Engineer: The target is a core-binding (CB) domain-containing protein from Pirellulaceae.

Target sequence: MPTSLESLVTKYLRSGNPAQRTREEYLTTLRKWSRWDGAVPLEELGRKEIREFLDWVHEDAATRQGTNPGRTANKIRSHLRAALSWA

Starting antibody Fv, numbered sequentially along each chain: VH: QVQLQQSGAELVKPGASVKLSCTPSGFTFTDHFYQWVKQRPEQGLEWIGRIFPRFNRIKYDPKFQGKATITADTSSNTAYLQLSSLTSEDTAVYYCASLLKIPDSDYRYEYWGQGTTVTVSS VL: DIEMTQSPSSLGVSVGEKVTMSCKSSQNLNDVDGKLTGLAWYQQKPGQSPKLLIYWASTRASGVPDRFTGTGSGTDFTLTISSVKAEDLAVYYCQQFYTSVSTFGAGTKLELK

Here is the predicted structure of the unmutated complex.
Amino acid sequence: MPTSLESLVTKYLRSGNPAQRTREEYLTTLRKWSRWDGAVPLEELGRKEIREFLDWVHEDAATRQGTNPGRTANKIRSHLRAALSWA
Amino acid sequence: QVQLQQSGAELVKPGASVKLSCTPSGFTFTDHFYQWVKQRPEQGLEWIGRIFPRFNRIKYDPKFQGKATITADTSSNTAYLQLSSLTSEDTAVYYCASLLKIPDSDYRYEYWGQGTTVTVSS
Amino acid sequence: DIEMTQSPSSLGVSVGEKVTMSCKSSQNLNDVDGKLTGLAWYQQKPGQSPKLLIYWASTRASGVPDRFTGTGSGTDFTLTISSVKAEDLAVYYCQQFYTSVSTFGAGTKLELK
Repeated sequence: MPTSLESLVTKYLRSGNPAQRTREEYLTTLRKWSRWDGAVPLEELGRKEIREFLDWVHEDAATRQGTNPGRTANKIRSHLRAALSWA
Repeated sequence: QVQLQQSGAELVKPGASVKLSCTPSGFTFTDHFYQWVKQRPEQGLEWIGRIFPRFNRIKYDPKFQGKATITADTSSNTAYLQLSSLTSEDTAVYYCASLLKIPDSDYRYEYWGQGTTVTVSS
Repeated sequence: DIEMTQSPSSLGVSVGEKVTMSCKSSQNLNDVDGKLTGLAWYQQKPGQSPKLLIYWASTRASGVPDRFTGTGSGTDFTLTISSVKAEDLAVYYCQQFYTSVSTFGAGTKLELK
């Protein structure tokens, strides 16, 4: 049983055997999380923590030319939802 | 010019409380995490905890739960460390360090204050 | 919690000498793809605040001379100073920032022989 978000996503990706591009997109999501809060036990991961992370990513993307902050945040949310639902 | 200005030295009695401050200049207060680090005389560094003021998101080392309270005030752009029920073991230098968090960068922008000496004496 | 063990606790050196010091973690600090290792090294000179030298195990912070090299991954890490200068006499700390609750090692003190 995975104990952290990082181990959960890793096991999820192995179970689905996705294309390389999809795998890299999930790894990008994990690196952003790592930059924010590091590895975190799954029992400490709730809707508030995920919302705060997504808001942080959205706000940063909004400061950049050529990005769509809503799309960026929605993609990351979909990665987290998929992995968490699989568990 | 980036600086973290910490409050002045404290001489306090056992059982009292003290509140230390850390005020940055040269960057936006809410873009940084603020960490607190304890160093007893001739001892190593101990991580106490940190706060991300934008979301009031706080983490503590379990050893400091009940001893330390970390807060931030976005109206004064100041991070605080409160230490309660002081004993001689709390005599130390307390450092504030900020870390700029950028989702798309591996680069680490980290700044340290000058430290605040707390002396607990009977 | 993740324990960080540094060795040796102190090390006597001469100017110009190559030195290495060790940091070991009780848990693997690598991120999922092995590219982001949550390990930093700090230098603290007497009477001064700590200064970040190395982060992500091997990346030098801005302004840090290239004589400082961090290596290692997983649980075993090394800081190397290729040719010690007098200004390098300090205590060196490793720190894991792999989890949201960070931990420092006890330090390695670098002293003149």

Analyst: All structures and binding changes here are computed from predicted interfaces rather than measured.

Engineer: Compare the mutant carrying heavy-chain K101Y and light-chain A57D with the starting design. Which is predicted to bind more tightly?

Analyst: The starting design, by far, so it remains the current lead. Heavy-chain K101, in CDR-H3, hydrogen-bonds to the backbone of target R35 and rests against target R35 and W56. Light-chain A57, in CDR-L2, has no stable contact. The mutant cannot be placed reliably on the target. Tyrosine may fit poorly where the flexible lysine sits, but neither substitution is isolated.

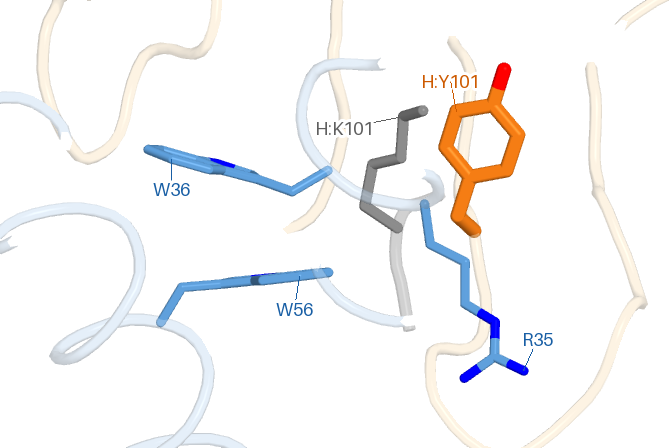
Heavy-chain K101Y laid onto the earlier pose, with the old side chain gray, the new one orange, and target R35, W36 and W56 blue. Dashes in these pictures mark polar contacts in a single prediction; some don't hold up in repeat predictions, and the text doesn't count them.

Engineer: Should I expect heavy-chain S105K to boost binding?

Analyst: No, expect essentially no change, and the current lead stays. Both serine and lysine at this CDR-H3 position hydrogen-bond to target R35 through their own backbone, which may explain why the side chain matters little.

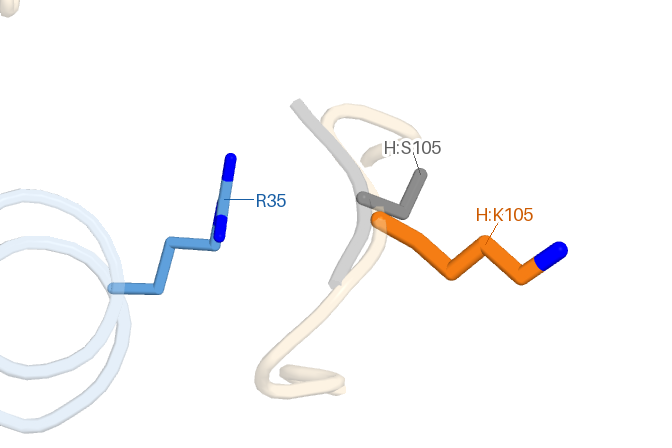
Heavy-chain S105K beside target R35.

Engineer: Is predicted binding gained or reduced with light-chain D31W?

Analyst: Gained, and this becomes the current lead. The CDR-L1 aspartate only grazes target R31 and S34, whereas tryptophan lies against target E6, W33, S34, G38 and A39. Light-chain Y98 also gains a hydrogen bond to target E6. The broad indole ring probably covers surface that the short aspartate leaves unused.

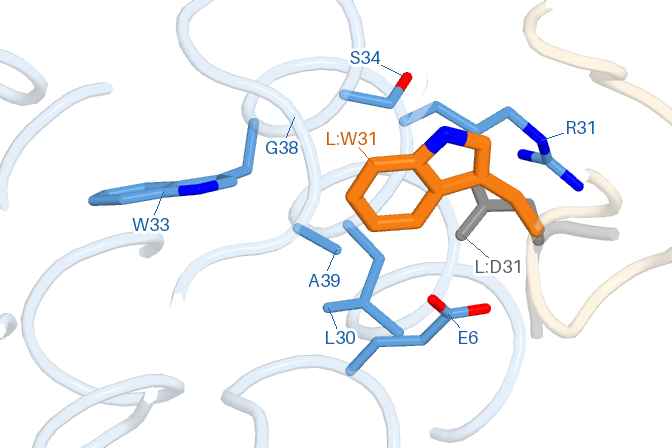
Light-chain D31W among target E6, W33, S34, G38 and A39.

Engineer: Which should bind more tightly, the current lead or a mutant adding heavy-chain F55Y and light-chain S100N?

Analyst: The mutant is predicted to, so both substitutions carry forward. In CDR-H2, heavy-chain Y55 stays against target W36 and E52, while its hydroxyl allows hydrogen bonds to target E59 and the backbone of target W56. In CDR-L3, light-chain N100 keeps serine's contact with target D37 and adds hydrogen bonds to target D37 and E44. Both offer donors to an acidic surface, and either could account for the gain.

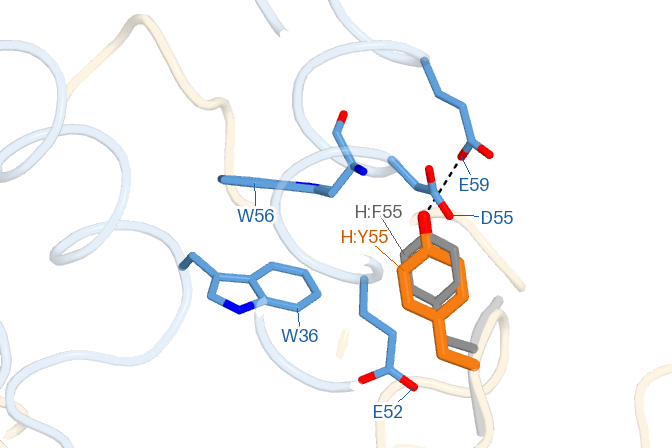
Heavy-chain F55Y with target W36, E52, D55, W56 and E59.

Engineer: Is a boost likely from heavy-chain P103S?

Analyst: No, expect a large decline, so proline stays. This CDR-H3 residue nestles against target W56, V57 and D60, and its backbone hydrogen-bonds to target R35. Serine merely brushes target R35 and R64, and the salt bridge from heavy-chain K59 to target E44 also disappears. Proline probably supplies both nonpolar contact and a restrained loop shape.

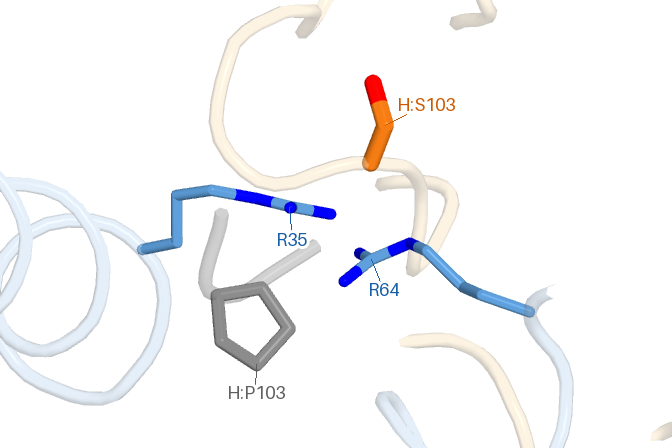
Heavy-chain P103S near target R35 and R64, with the old binder laid onto the new pose.

Engineer: Do heavy-chain D104I and light-chain V32I together raise or reduce modelled binding?

Analyst: They reduce it sharply in the prediction, and neither is kept. Heavy-chain D104, in CDR-H3, forms salt bridges with target K32 and R64. Isoleucine cannot, and hardly reaches target R35 and D60. In CDR-L1, light-chain I32 retains valine's contacts with target L27 and L30 but loses the backbone hydrogen bond to target E6. The missing charge seems the likelier cause, though the pair leaves that unresolved.

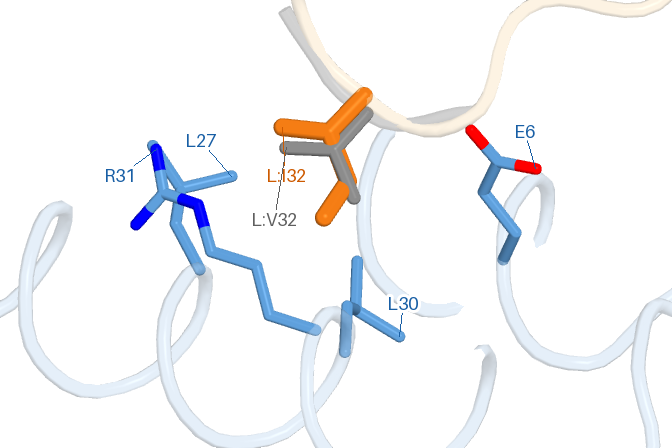
Light-chain V32I with target E6, L27, L30 and R31.

Engineer: Compare heavy-chain P103Y plus light-chain N100R with the current lead. Which has the stronger predicted binding?

Analyst: The current lead, which stays. Heavy-chain Y103 touches target T63 but gives up proline's contacts with target R35, W56, V57 and D60. Light-chain R100 replaces hydrogen bonds to target D37 and E44 with salt bridges and reaches target V40. That looks complementary, so losing proline is the more plausible cost, consistent with the serine mutant, although arginine is not assessed alone.

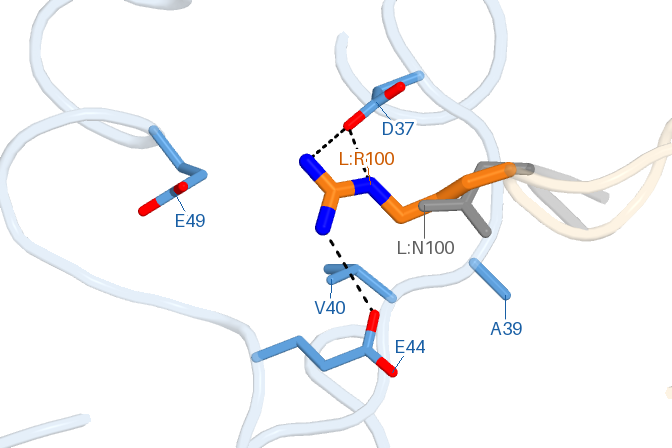
Light-chain N100R with target D37, V40 and E44.

Engineer: Should I expect heavy-chain Y55E with light-chain Y98N to strengthen binding?

Analyst: No, expect a steep decline, and both tyrosines stay. Heavy-chain Y55 sits against target W36 and E52 and hydrogen-bonds to target E59, so glutamate there probably meets repulsion. Light-chain Y98, in CDR-L3, hydrogen-bonds to target E6 and pairs backbones with target A39. With no dependable placement for the mutant, its new contacts are unknown, as is each substitution's share of the loss.

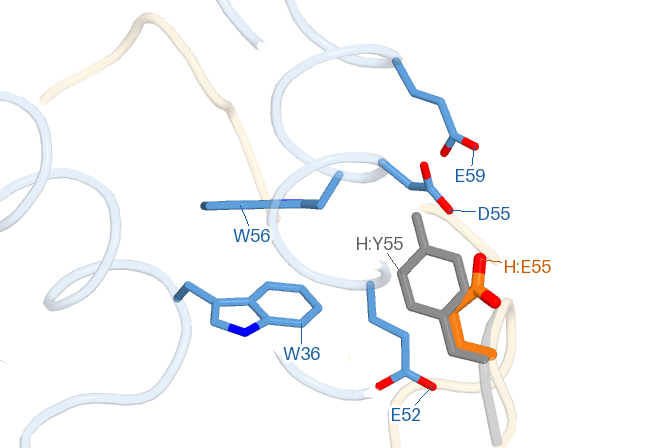
Heavy-chain Y55E laid onto the earlier pose, with target W36, E52, D55, W56 and E59.

Engineer: Is binding gained or reduced with heavy-chain D106S and light-chain D33K?

Analyst: It is predicted to be greatly reduced, so the current lead holds. Heavy-chain D106, in CDR-H3, forms a salt bridge with target R35, which serine only skims. Light-chain D33, in CDR-L1, pairs with target R31, whereas lysine finds no lasting contact. Both remove an acidic partner from a target arginine, and the lysine may also be repelled, but their effects cannot be separated.

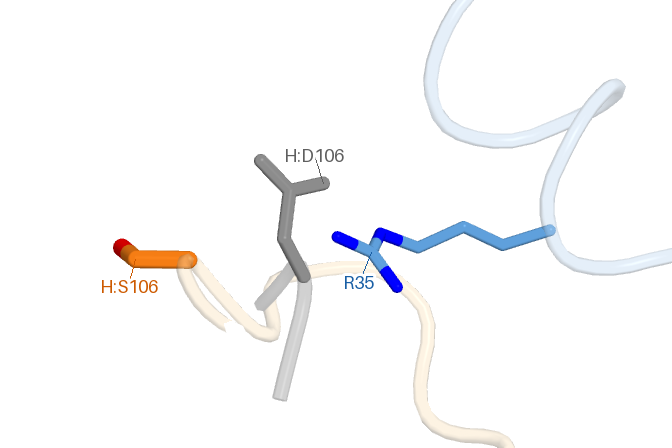
Heavy-chain D106S beside target R35.

Engineer: Between the current lead and a mutant with heavy-chain Y109S and light-chain D33Y, which is the tighter binder?

Analyst: The prediction favors the mutant, which becomes the current lead with both substitutions. Heavy-chain position 109, in CDR-H3, has no consistent target contact before or after. Light-chain Y33 trades the salt bridge to target R31 for contact with target T10 and L27. That bridge therefore looks dispensable when a ring covers the nearby, partly nonpolar surface, though heavy-chain S109 could contribute indirectly.

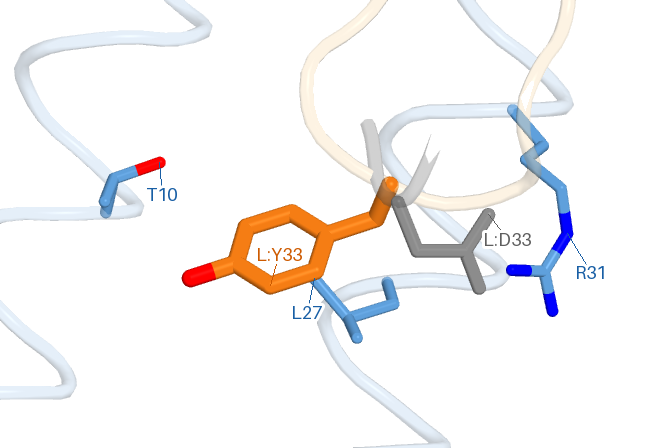
Light-chain D33Y with target T10, L27 and R31.

Engineer: Would you expect heavy-chain R54H to improve binding?

Analyst: No, expect a decline, so arginine is retained. In CDR-H2 it lies against target E59 and forms a salt bridge with it. The shorter, mostly neutral histidine offers only hydrogen bonding, and neighboring heavy-chain Y55 loses close packing with target D55 and W56. Both reach and charge probably matter here.

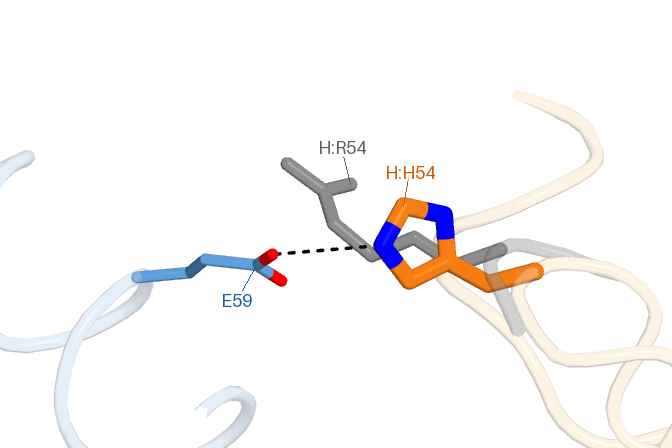
Heavy-chain R54H beside target E59.

Engineer: Does computed binding rise or fall with heavy-chain F33R and light-chain T99G?

Analyst: It is computed to fall a long way, and neither is adopted. Heavy-chain F33, in CDR-H1, rests on target W36, while light-chain T99, in CDR-L3, only grazes target D37 and A39. The mutant has no trustworthy bound arrangement. Losing the aromatic contact is a plausible cause, but glycine could also loosen its loop.

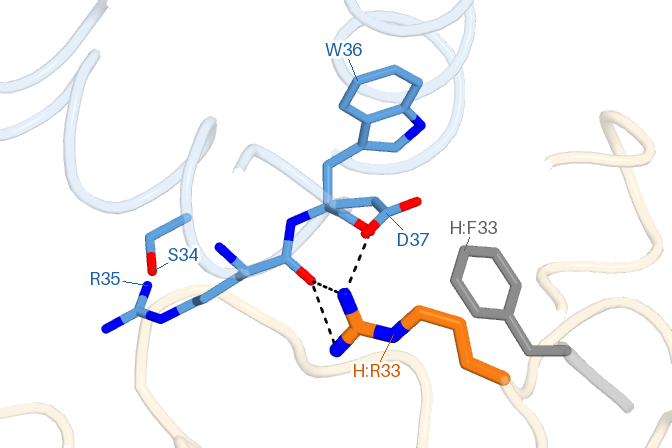
Heavy-chain F33R with target S34, R35, W36 and D37.

Engineer: Compare heavy-chain F33R alone with the current lead. Which is expected to bind more tightly?

Analyst: The current lead, by a wide predicted margin, so phenylalanine stays. Again the mutant cannot be positioned reliably, showing that this substitution is enough for a large loss. Arginine probably puts a charge where target W36 is better served by a nonpolar ring.

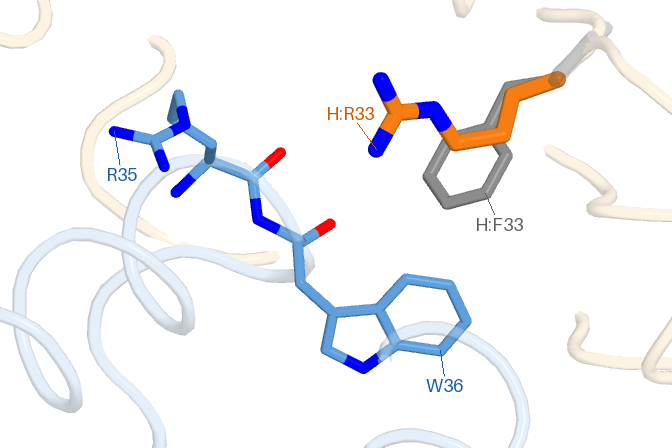
Heavy-chain F33R laid onto the earlier pose, with target R35 and W36.

Engineer: Should I expect a boost from heavy-chain I102R?

Analyst: No, expect about the same binding, and the current lead is unchanged. This CDR-H3 isoleucine leans on target W56. Arginine instead forms a salt bridge with target D60 and a hydrogen bond with target T63, but approaches the positive target R64. The new attractions may be offset by repulsion and lost nonpolar contact.

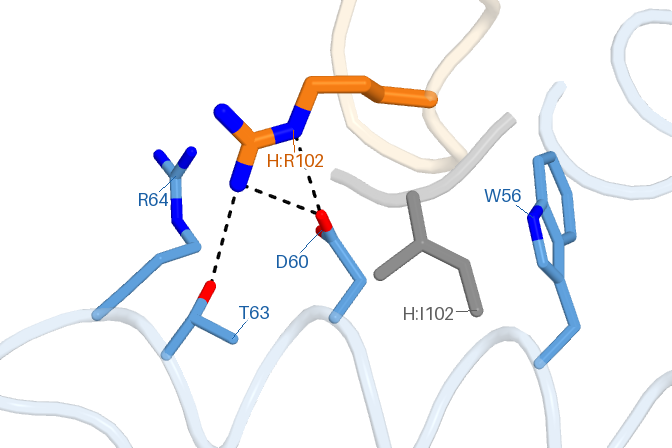
Heavy-chain I102R with target W56, D60, T63 and R64, the old binder laid onto the new pose.

Engineer: Is predicted binding gained or reduced with heavy-chain R57L?

Analyst: Reduced, so it is not kept. This CDR-H2 arginine lies against target W36 while forming salt bridges with target D37 and E52. Leucine preserves only the tryptophan contact, suggesting that the charge pairing is what it lacks.

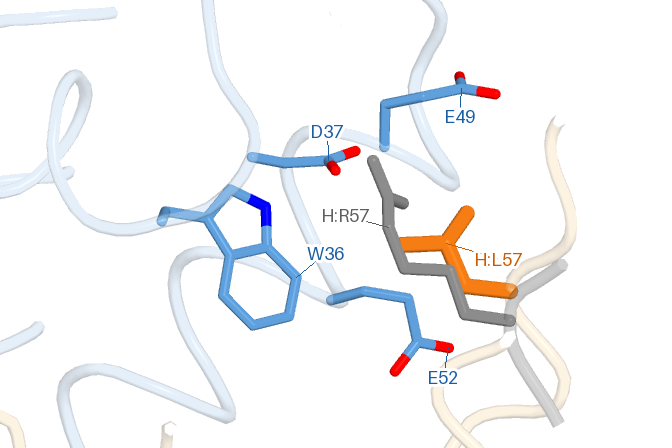
Heavy-chain R57L with target W36, D37, E49 and E52.

Engineer: Which design is best overall?

Analyst: The one carrying heavy-chain F55Y and Y109S with light-chain D31W, D33Y and S100N. It is predicted to bind far better than the start, and its modelled interface is confident.

Its sequence: VH: QVQLQQSGAELVKPGASVKLSCTPSGFTFTDHFYQWVKQRPEQGLEWIGRIFPRYNRIKYDPKFQGKATITADTSSNTAYLQLSSLTSEDTAVYYCASLLKIPDSDYRSEYWGQGTTVTVSS VL: DIEMTQSPSSLGVSVGEKVTMSCKSSQNLNWVYGKLTGLAWYQQKPGQSPKLLIYWASTRASGVPDRFTGTGSGTDFTLTISSVKAEDLAVYYCQQFYTNVSTFGAGTKLELK

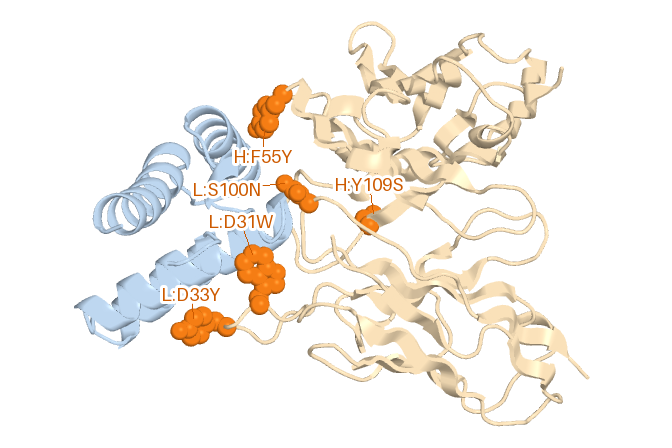
The final complex, with the target pale blue, the binder pale orange, and side chains that differ from the start as orange spheres.

Engineer: What does this target want from a binder?

Analyst: The predictions favor aromatic rings around target W36, supplied by heavy-chain F33, F52 and Y55, with positive charges facing the surrounding acids. Heavy-chain R54 pairs with target E59, and heavy-chain R57 with target D37 and E52. Heavy-chain R50 and K59 also form salt bridges, though neither is varied.

In CDR-H3, they favor keeping acidic heavy-chain D104 and D106 near target K32 and R35, along with heavy-chain K101, although that evidence comes from paired substitutions. Heavy-chain P103 has no steady contact in the final model, so its value may lie in loop shape. Heavy-chain positions 102 and 105 tolerate a positive side chain without benefit.

On the light chain, the clearest predicted gain is a large aromatic at position 31, against target E6, S34, G38 and A39. Light-chain Y33 near target T10 and L27, and light-chain N100 near target D37, each belong to a favorable pair, while light-chain Y98 holds its backbone contact with target A39.

The predictions argue against replacing the rings around target W36 with charges, removing the CDR-H3 proline, or giving up salt bridges without a compensating contact.